Engineer: A phenylalanine sits among isoleucines on a helix of our target, a STAS/SEC14 domain-containing protein from Pontibacter, and a minibinder is placed against it.

The target sequence is: MRTKTFEKVLDSEYVTIRHCPDERLLWNEWKGAIPSGKLRAAVRFASEYVAANNIELILADFSRMHAPSREDQVWIARTGARILQHSKLRKVANLTSSDIFGQIALETIYDIAAETPLPCEVRNFISEQSAAEWLYSKER

The starting binder is: NKEEEREKKLKNIKKNYKELLKLVEELGSEEEVEELKKVWEEFQKNKDSEDSQEKILRTFKRRLRRVLKKADKEEEEEEEEQ

Backbone model:
Amino acid sequence: MRTKTFEKVLDSEYVTIRHCPDERLLWNEWKGAIPSGKLRAAVRFASEYVAANNIELILADFSRMHAPSREDQVWIARTGARILQHSKLRKVANLTSSDIFGQIALETIYDIAAETPLPCEVRNFISEQSAAEWLYSKER
Amino acid sequence: NKEEEREKKLKNIKKNYKELLKLVEELGSEEEVEELKKVWEEFQKNKDSEDSQEKILRTFKRRLRRVLKKADKEEEEEEEEQ
Repeated sequence: MRTKTFEKVLDSEYVTIRHCPDERLLWNEWKGAIPSGKLRAAVRFASEYVAANNIELILADFSRMHAPSREDQVWIARTGARILQHSKLRKVANLTSSDIFGQIALETIYDIAAETPLPCEVRNFISEQSAAEWLYSKER
Repeated sequence: NKEEEREKKLKNIKKNYKELLKLVEELGSEEEVEELKKVWEEFQKNKDSEDSQEKILRTFKRRLRRVLKKADKEEEEEEEEQ
């Protein structure tokens, strides 16, 4: 990750989104307890960016983010899936902390998102190294 | 610092315990509350072990899924009755 050239496409108090065009990779870092409106806006922006820019790989870092509310989890899952279902996305690696509430929120989001066929595989990691190894593995 | 990382990890485990216990007290049975407290007491005997820390977090996560699933079922039943 650190040897790649990234462009910041969103940078706020709560979220930094970086794009590596050469790798068709998006690197999203989420921080803190994000107010619902700002969270939903950032998720919509990221999802639309993935679709518009032929992103194939996502590294989504939630390790410093507080779990969103149940209502926000449902909204994120359904809105994200709707936008991403016809995208070029192949793999999403999610980084979490050891905080069980954050881990369960993420699992819930993807369980709900699975109501819509997605073109990608999703895996959760605590280690950035393991996430990167999987993202660039020869798995389809 | 190693000692600071160890303290931070244990503090997170204790925080997760307190938050989970509150939910189980609200949404679970008395048996589930007692079981969680017993699990916590057993963890305290080996709290410095990385294996024990990993195990307690997996247990907390399983219990959290269980109590949240109960809450979803109760909501569905109330809507059907209303």

How do they meet?

Analyst: These structures and outcomes come from a prediction model, so real binding may differ. The target presents Ile100, Phe101 and Ile104, bordered by Ser98 and Asp99 in a loop and by Arg70, Gln103 and Glu107 on helices. The binder faces them with helices 1 and 3. Each mutant is compared with the incumbent, the best design so far.

Engineer: Take E19P in helix 1. The binder's Glu19 rests against the target's Phe101, near the similarly charged Asp99.

Analyst: It underperforms badly in silico. The model finds no reliable placement for the binder. Proline lacks a backbone amide hydrogen and probably distorts the helix.

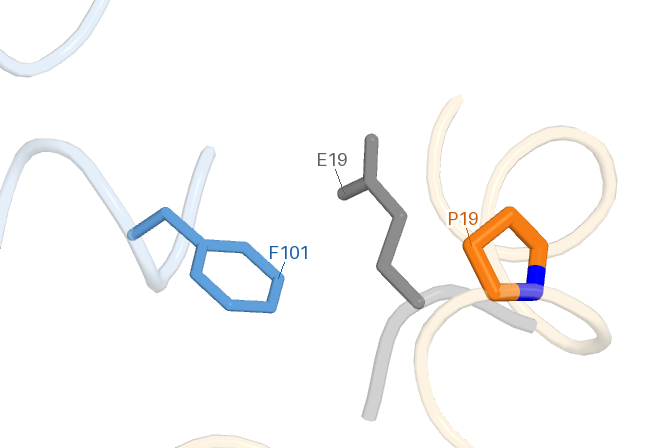
E19P overlaid on the earlier pose near target Phe101, with the old side chain gray, the new one orange and target residues blue. The close-ups each come from a single predicted structure, whose polar contacts are dashed; the discussion ignores those that don't recur across predictions.

Engineer: What about L68V in helix 3, where leucine only grazes the target's Ile104?

Analyst: That is predicted to be harmful. Valine brushes the target's Arg70 instead. Such faint contacts explain little, though valine's lower helix propensity may matter.

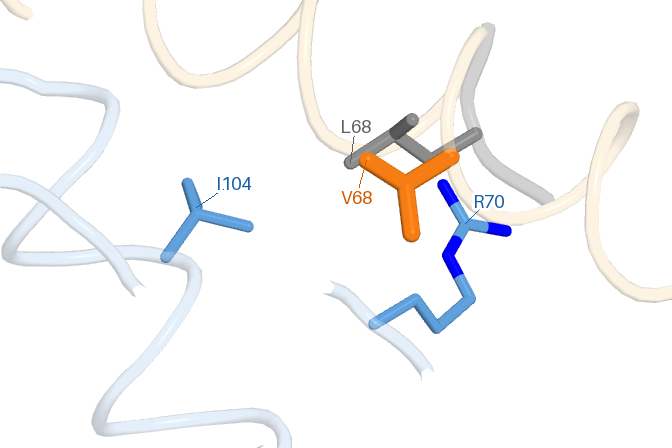
L68V with target Arg70 and Ile104.

Engineer: The binder's Leu64, also in helix 3, nestles against the target's Ile100, Phe101 and Ile104. How does L64W fare?

Analyst: This mutant is far less likely to bind, by the model, and has no dependable pose. Tryptophan's double ring is probably too bulky for the space leucine fills.

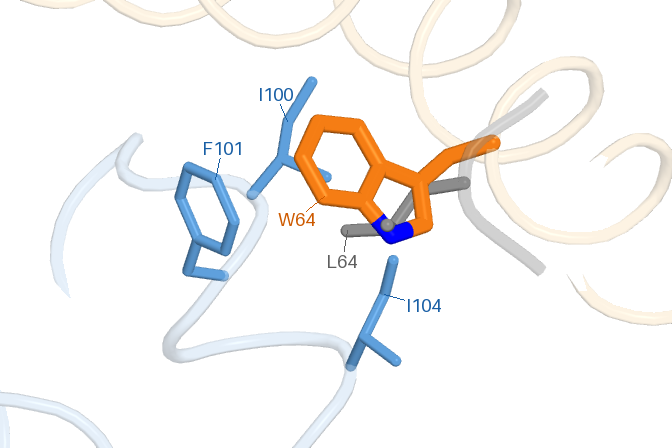
L64W with target Ile100, Phe101 and Ile104.

Engineer: And K61F? That helix 3 lysine lies along the target's Ile100, Gln103 and Ile104, hydrogen-bonds to Gln103 and forms a salt bridge with Glu107.

Analyst: It is expected to reduce affinity sharply, and no convincing complex emerges. Lysine offers a flexible hydrocarbon stem for packing and a charged tip for polar partners. A rigid, nonpolar ring presumably cannot do both jobs.

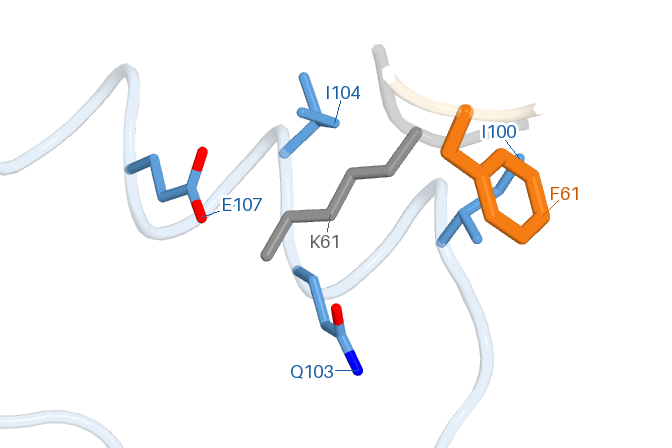
K61F overlaid on the earlier pose, with target Ile100, Gln103, Ile104 and Glu107.

Engineer: What does L64V do to the leucine touching the target's Ile100, Phe101 and Ile104?

Analyst: The prediction is that it is very harmful. Valine keeps Phe101 and Ile104 but loses Ile100, and the binder's Asn16 switches its hydrogen bond from Asp99 to the Ser98 backbone. The shorter side chain seems to leave the patch underfilled.

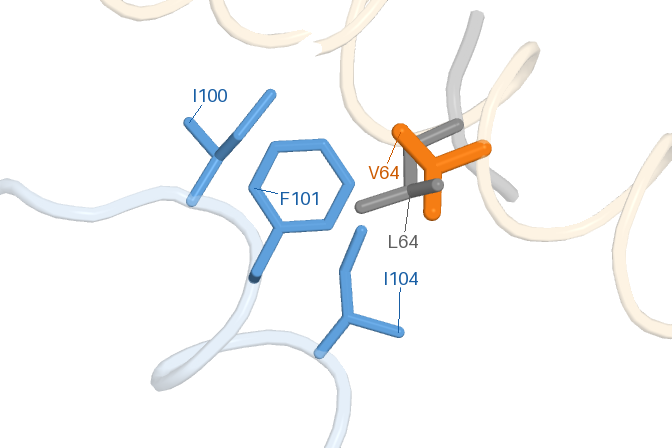
L64V with target Ile100, Phe101 and Ile104.

Engineer: Consider N16S in helix 1. The asparagine leans on the target's Ile100 and hydrogen-bonds to its backbone and to Asp99.

Analyst: The mutant underperforms in silico. Serine still touches Ile100, but the hydrogen bonds vanish, probably because its hydroxyl cannot reach as far as the amide.

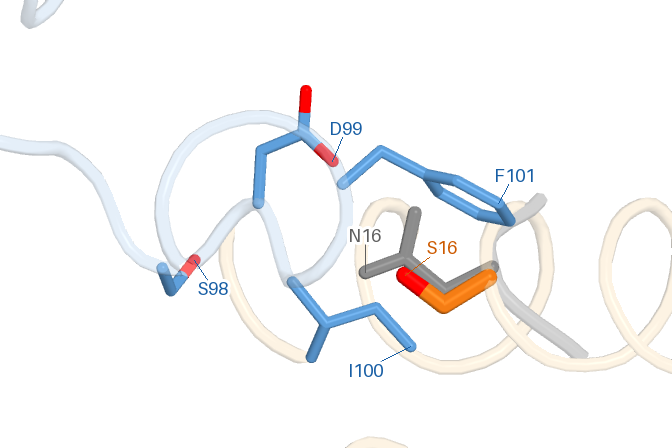
N16S with target Ser98, Asp99, Ile100 and Phe101.

Engineer: Further along helix 1, Leu23 sits against the target's Phe101. What happens with L23R?

Analyst: Binding is less likely, by the model. Arginine hardly meets the ring, and the binder's Asn16 trades Asp99 for the Ser98 backbone. A compact nonpolar side chain appears to cover Phe101 better than a long charged one.

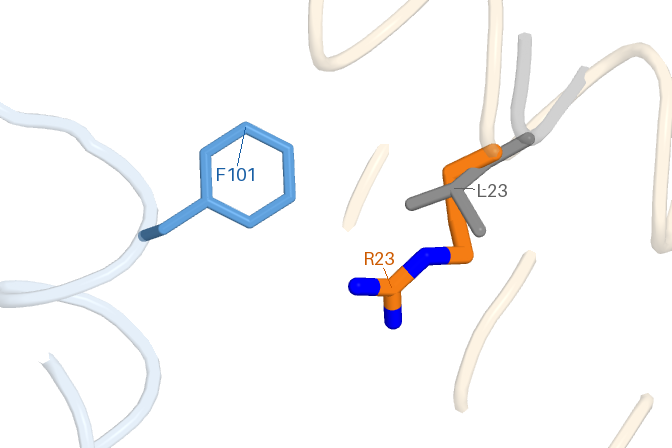
L23R with target Phe101.

Engineer: How about E19K, replacing the glutamate that touches the target's Phe101 and lies near Asp99?

Analyst: It is expected to enhance affinity and becomes the incumbent. Lysine keeps the Phe101 contact and forms a salt bridge with Asp99, plausibly turning repulsion into attraction. Elsewhere in the binder, Asn12 settles against Ser98, Asn16 moves its hydrogen bond from Asp99 to the Ser98 backbone, and Lys61 stops packing against Gln103.

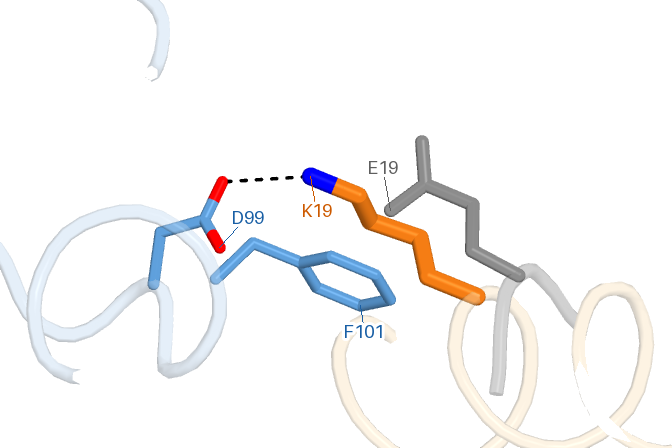
E19K with target Asp99 and Phe101.

Engineer: The binder's Asn16 now hydrogen-bonds to the backbone of the target's Ser98 and Ile100, and touches Ile100. What of N16D?

Analyst: This substitution is predicted to be harmful. Aspartate keeps the Ile100 contacts but loses the Ser98 bond and presses against Asp99, while the binder's Asn12 stops packing against Ser98. Charge repulsion and the missing amide donor are likely causes.

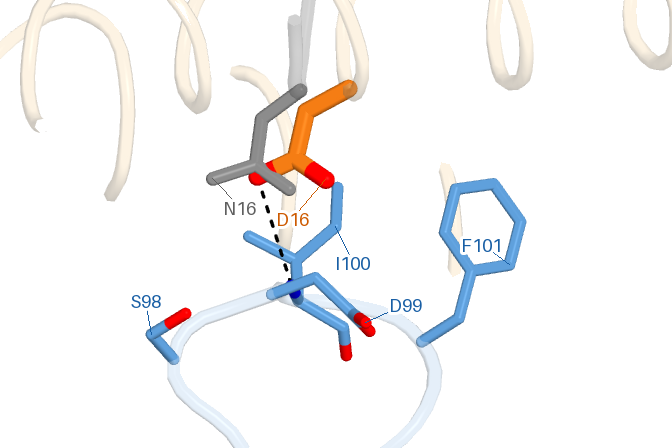
N16D with target Ser98, Asp99, Ile100 and Phe101.

Engineer: Asp72 in helix 3 forms a salt bridge with the target's Arg70. Does D72Q change anything?

Analyst: It is predicted to be harmless, with no clear gain, so the incumbent stays. Glutamine hydrogen-bonds to Arg70, suggesting that the charge is dispensable here.

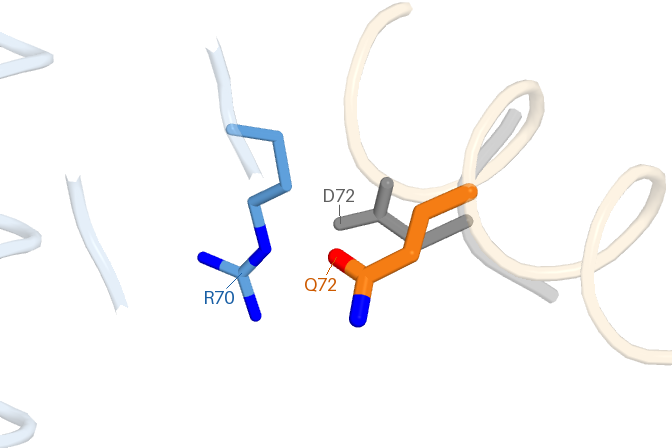
D72Q with target Arg70.

Engineer: What about K9V in helix 1, where lysine has no consistent contact with the target?

Analyst: It underperforms in silico. Valine makes no lasting contact either, so the interface offers no explanation. A beta-branched residue may simply suit the helix less well.

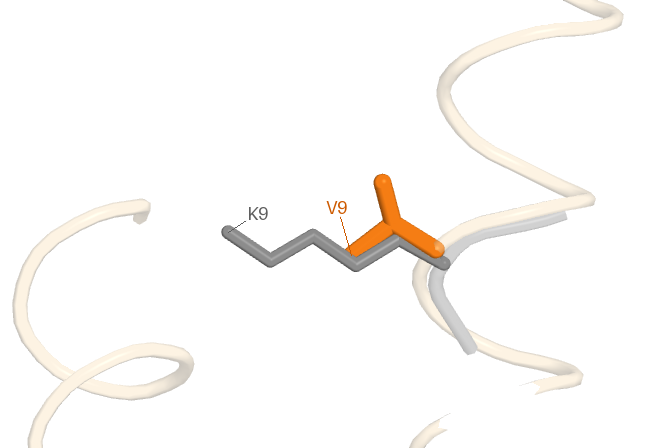
K9V, with no target residue close enough to draw.

Engineer: Phe60 in helix 3 only skims the target's Ile100 in the incumbent. How does F60M compare?

Analyst: The two perform about equally in silico, and phenylalanine stays. Methionine skims Ile100 too, so the ring seems unnecessary. The binder's Asn16 returns from the Ser98 backbone to Asp99, Asn12 stops packing against Ser98, and Lys19 loses its salt bridge, all at no evident net cost.

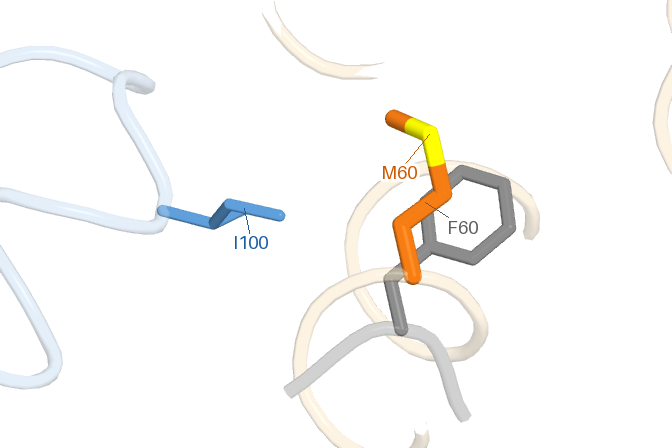
F60M with target Ile100.

Engineer: And L64Y, at the leucine set against the target's Ile100, Phe101 and Ile104?

Analyst: Affinity is expected to fall. Tyrosine touches Phe101 and Ile104 but misses Ile100. The binder also loses the Asn12 packing and Asn16 bond at Ser98, and the Lys19 salt bridge. With smaller and larger replacements both faring worse, leucine's shape appears to matter.

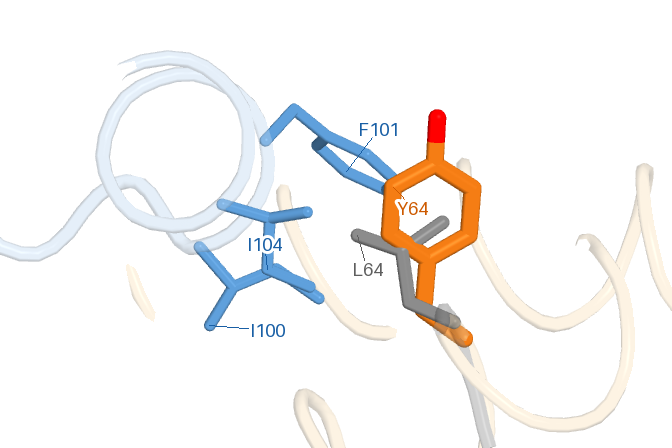
L64Y with target Ile100, Phe101 and Ile104.

Engineer: The binder's Lys19 pairs with the target's Asp99 and lies against Phe101. What does K19L do?

Analyst: By the model, it makes binding far less likely. No trustworthy pose remains. Even glutamate supports a complex here, so the lost salt bridge is probably not the whole story. This spot may need a long, flexible side chain with a polar end.

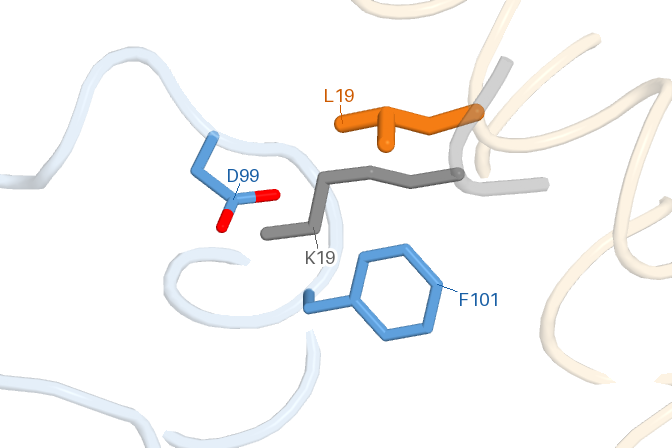
K19L with target Asp99 and Phe101.

Engineer: Take N12Q in helix 1. The asparagine touches the target's Ser98 and hydrogen-bonds to it.

Analyst: It outperforms the incumbent in silico and takes its place, retaining E19K. Glutamine gives up the hydrogen bond but packs against both Ser98 and Asp99. The binder's Leu57 now meets Ser98 and Lys61 regains its packing against Gln103, although the Lys19 salt bridge goes. The extra reach may seat both helices more snugly.

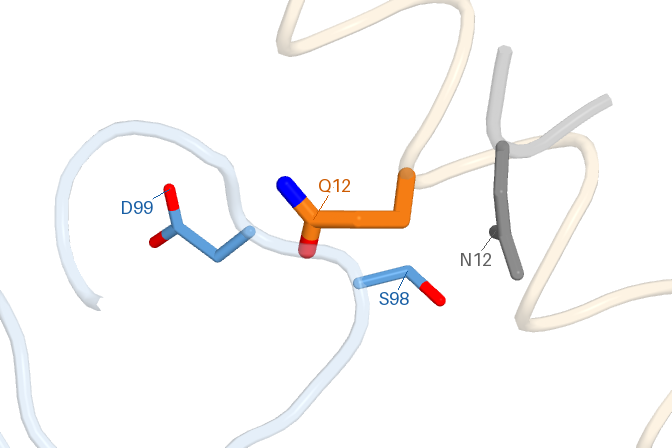
N12Q with target Ser98 and Asp99.

Engineer: With the binder's Gln12 against the target's Ser98 and Asp99, how does Q12Y fare?

Analyst: It is expected to reduce affinity. Tyrosine keeps those contacts and adds the target's Ser97, but the binder's Leu57 and Lys61 stop packing against Ser98 and Gln103, respectively. The ring may gain local contact by nudging helix 3 away.

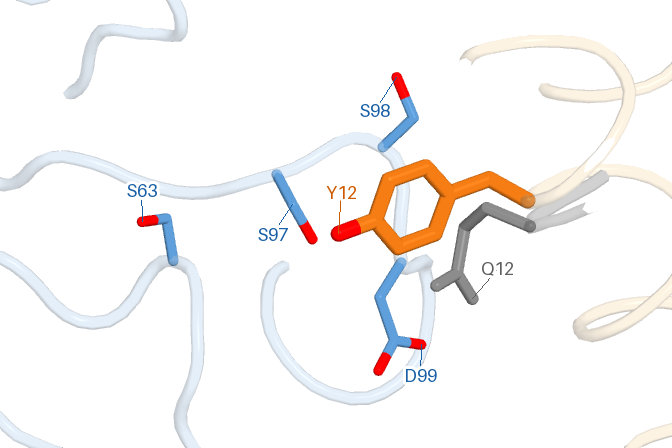
Q12Y with target Ser63, Ser97, Ser98 and Asp99.

Engineer: What about N16D in this incumbent? Asn16 still touches the target's Ile100 and bonds to the Ser98 and Ile100 backbone.

Analyst: Again the predicted effect is harmful. Aspartate holds on to Ile100, drops the Ser98 bond and crowds Asp99, while the binder's Leu57 and Lys61 lose their packing against Ser98 and Gln103. The same repulsion probably applies.

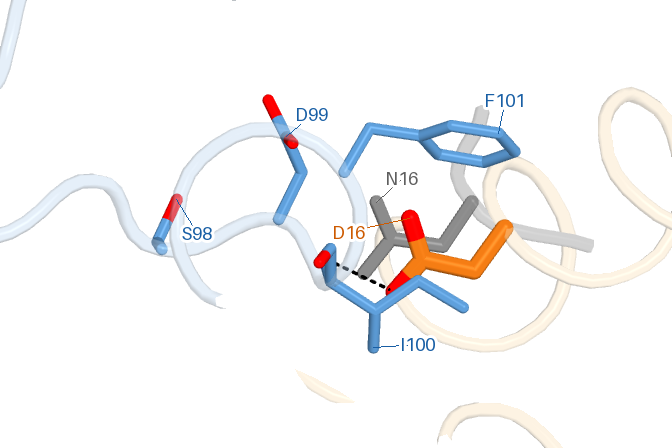
N16D in the Gln12 design, with target Ser98, Asp99, Ile100 and Phe101.

Engineer: And D72S, at the aspartate that forms a salt bridge with the target's Arg70?

Analyst: Expected affinity is essentially unchanged, so aspartate stays. Serine scarcely reaches Arg70. Together with the glutamine result, this suggests the pairing contributes little.

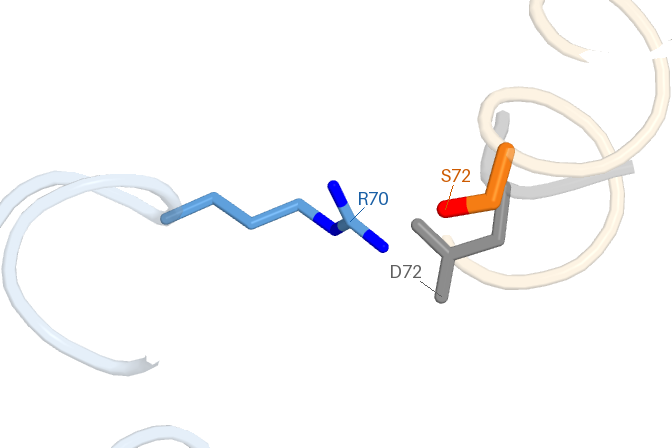
D72S with target Arg70.

Engineer: Which design comes out best overall?

Analyst: The one carrying E19K and N12Q. It far outperforms the starting binder in silico, and its interface is predicted with confidence.

Its sequence is: NKEEEREKKLKQIKKNYKKLLKLVEELGSEEEVEELKKVWEEFQKNKDSEDSQEKILRTFKRRLRRVLKKADKEEEEEEEEQ

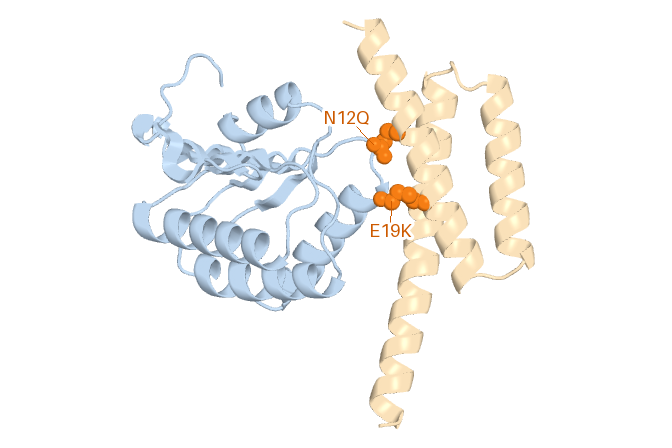
The final complex, with the target pale blue, the binder pale orange and the side chains that differ from the start as orange spheres.

Engineer: So what does this target want from a binder?

Analyst: The predictions favor closely fitted nonpolar cover for the target's Ile100, Phe101 and Ile104, supplied by the binder's Leu64 and, at Phe101, Leu23. The binder's Lys61 combines packing with polar bonds to Gln103 and Glu107. Arg65 likewise spans Ile104 and Glu107, though it is untested.

Around the target's Ser98 and Asp99, they favor neutral amides, the binder's Gln12 for reach and Asn16 for backbone hydrogen bonds. Lysine is preferred at binder position 19. Its salt bridge is absent from the final design, so avoiding negative charge while covering Phe101 may be what counts. Binder positions 60 and 72 appear tolerant.

The predictions argue against acids at 16 or 19, aromatic rings at 12, 61 or 64, shorter side chains at 16 or 64, arginine at 23, and leucine or proline at 19. They also disfavor valine at 9 and 68, even with little or no target contact there.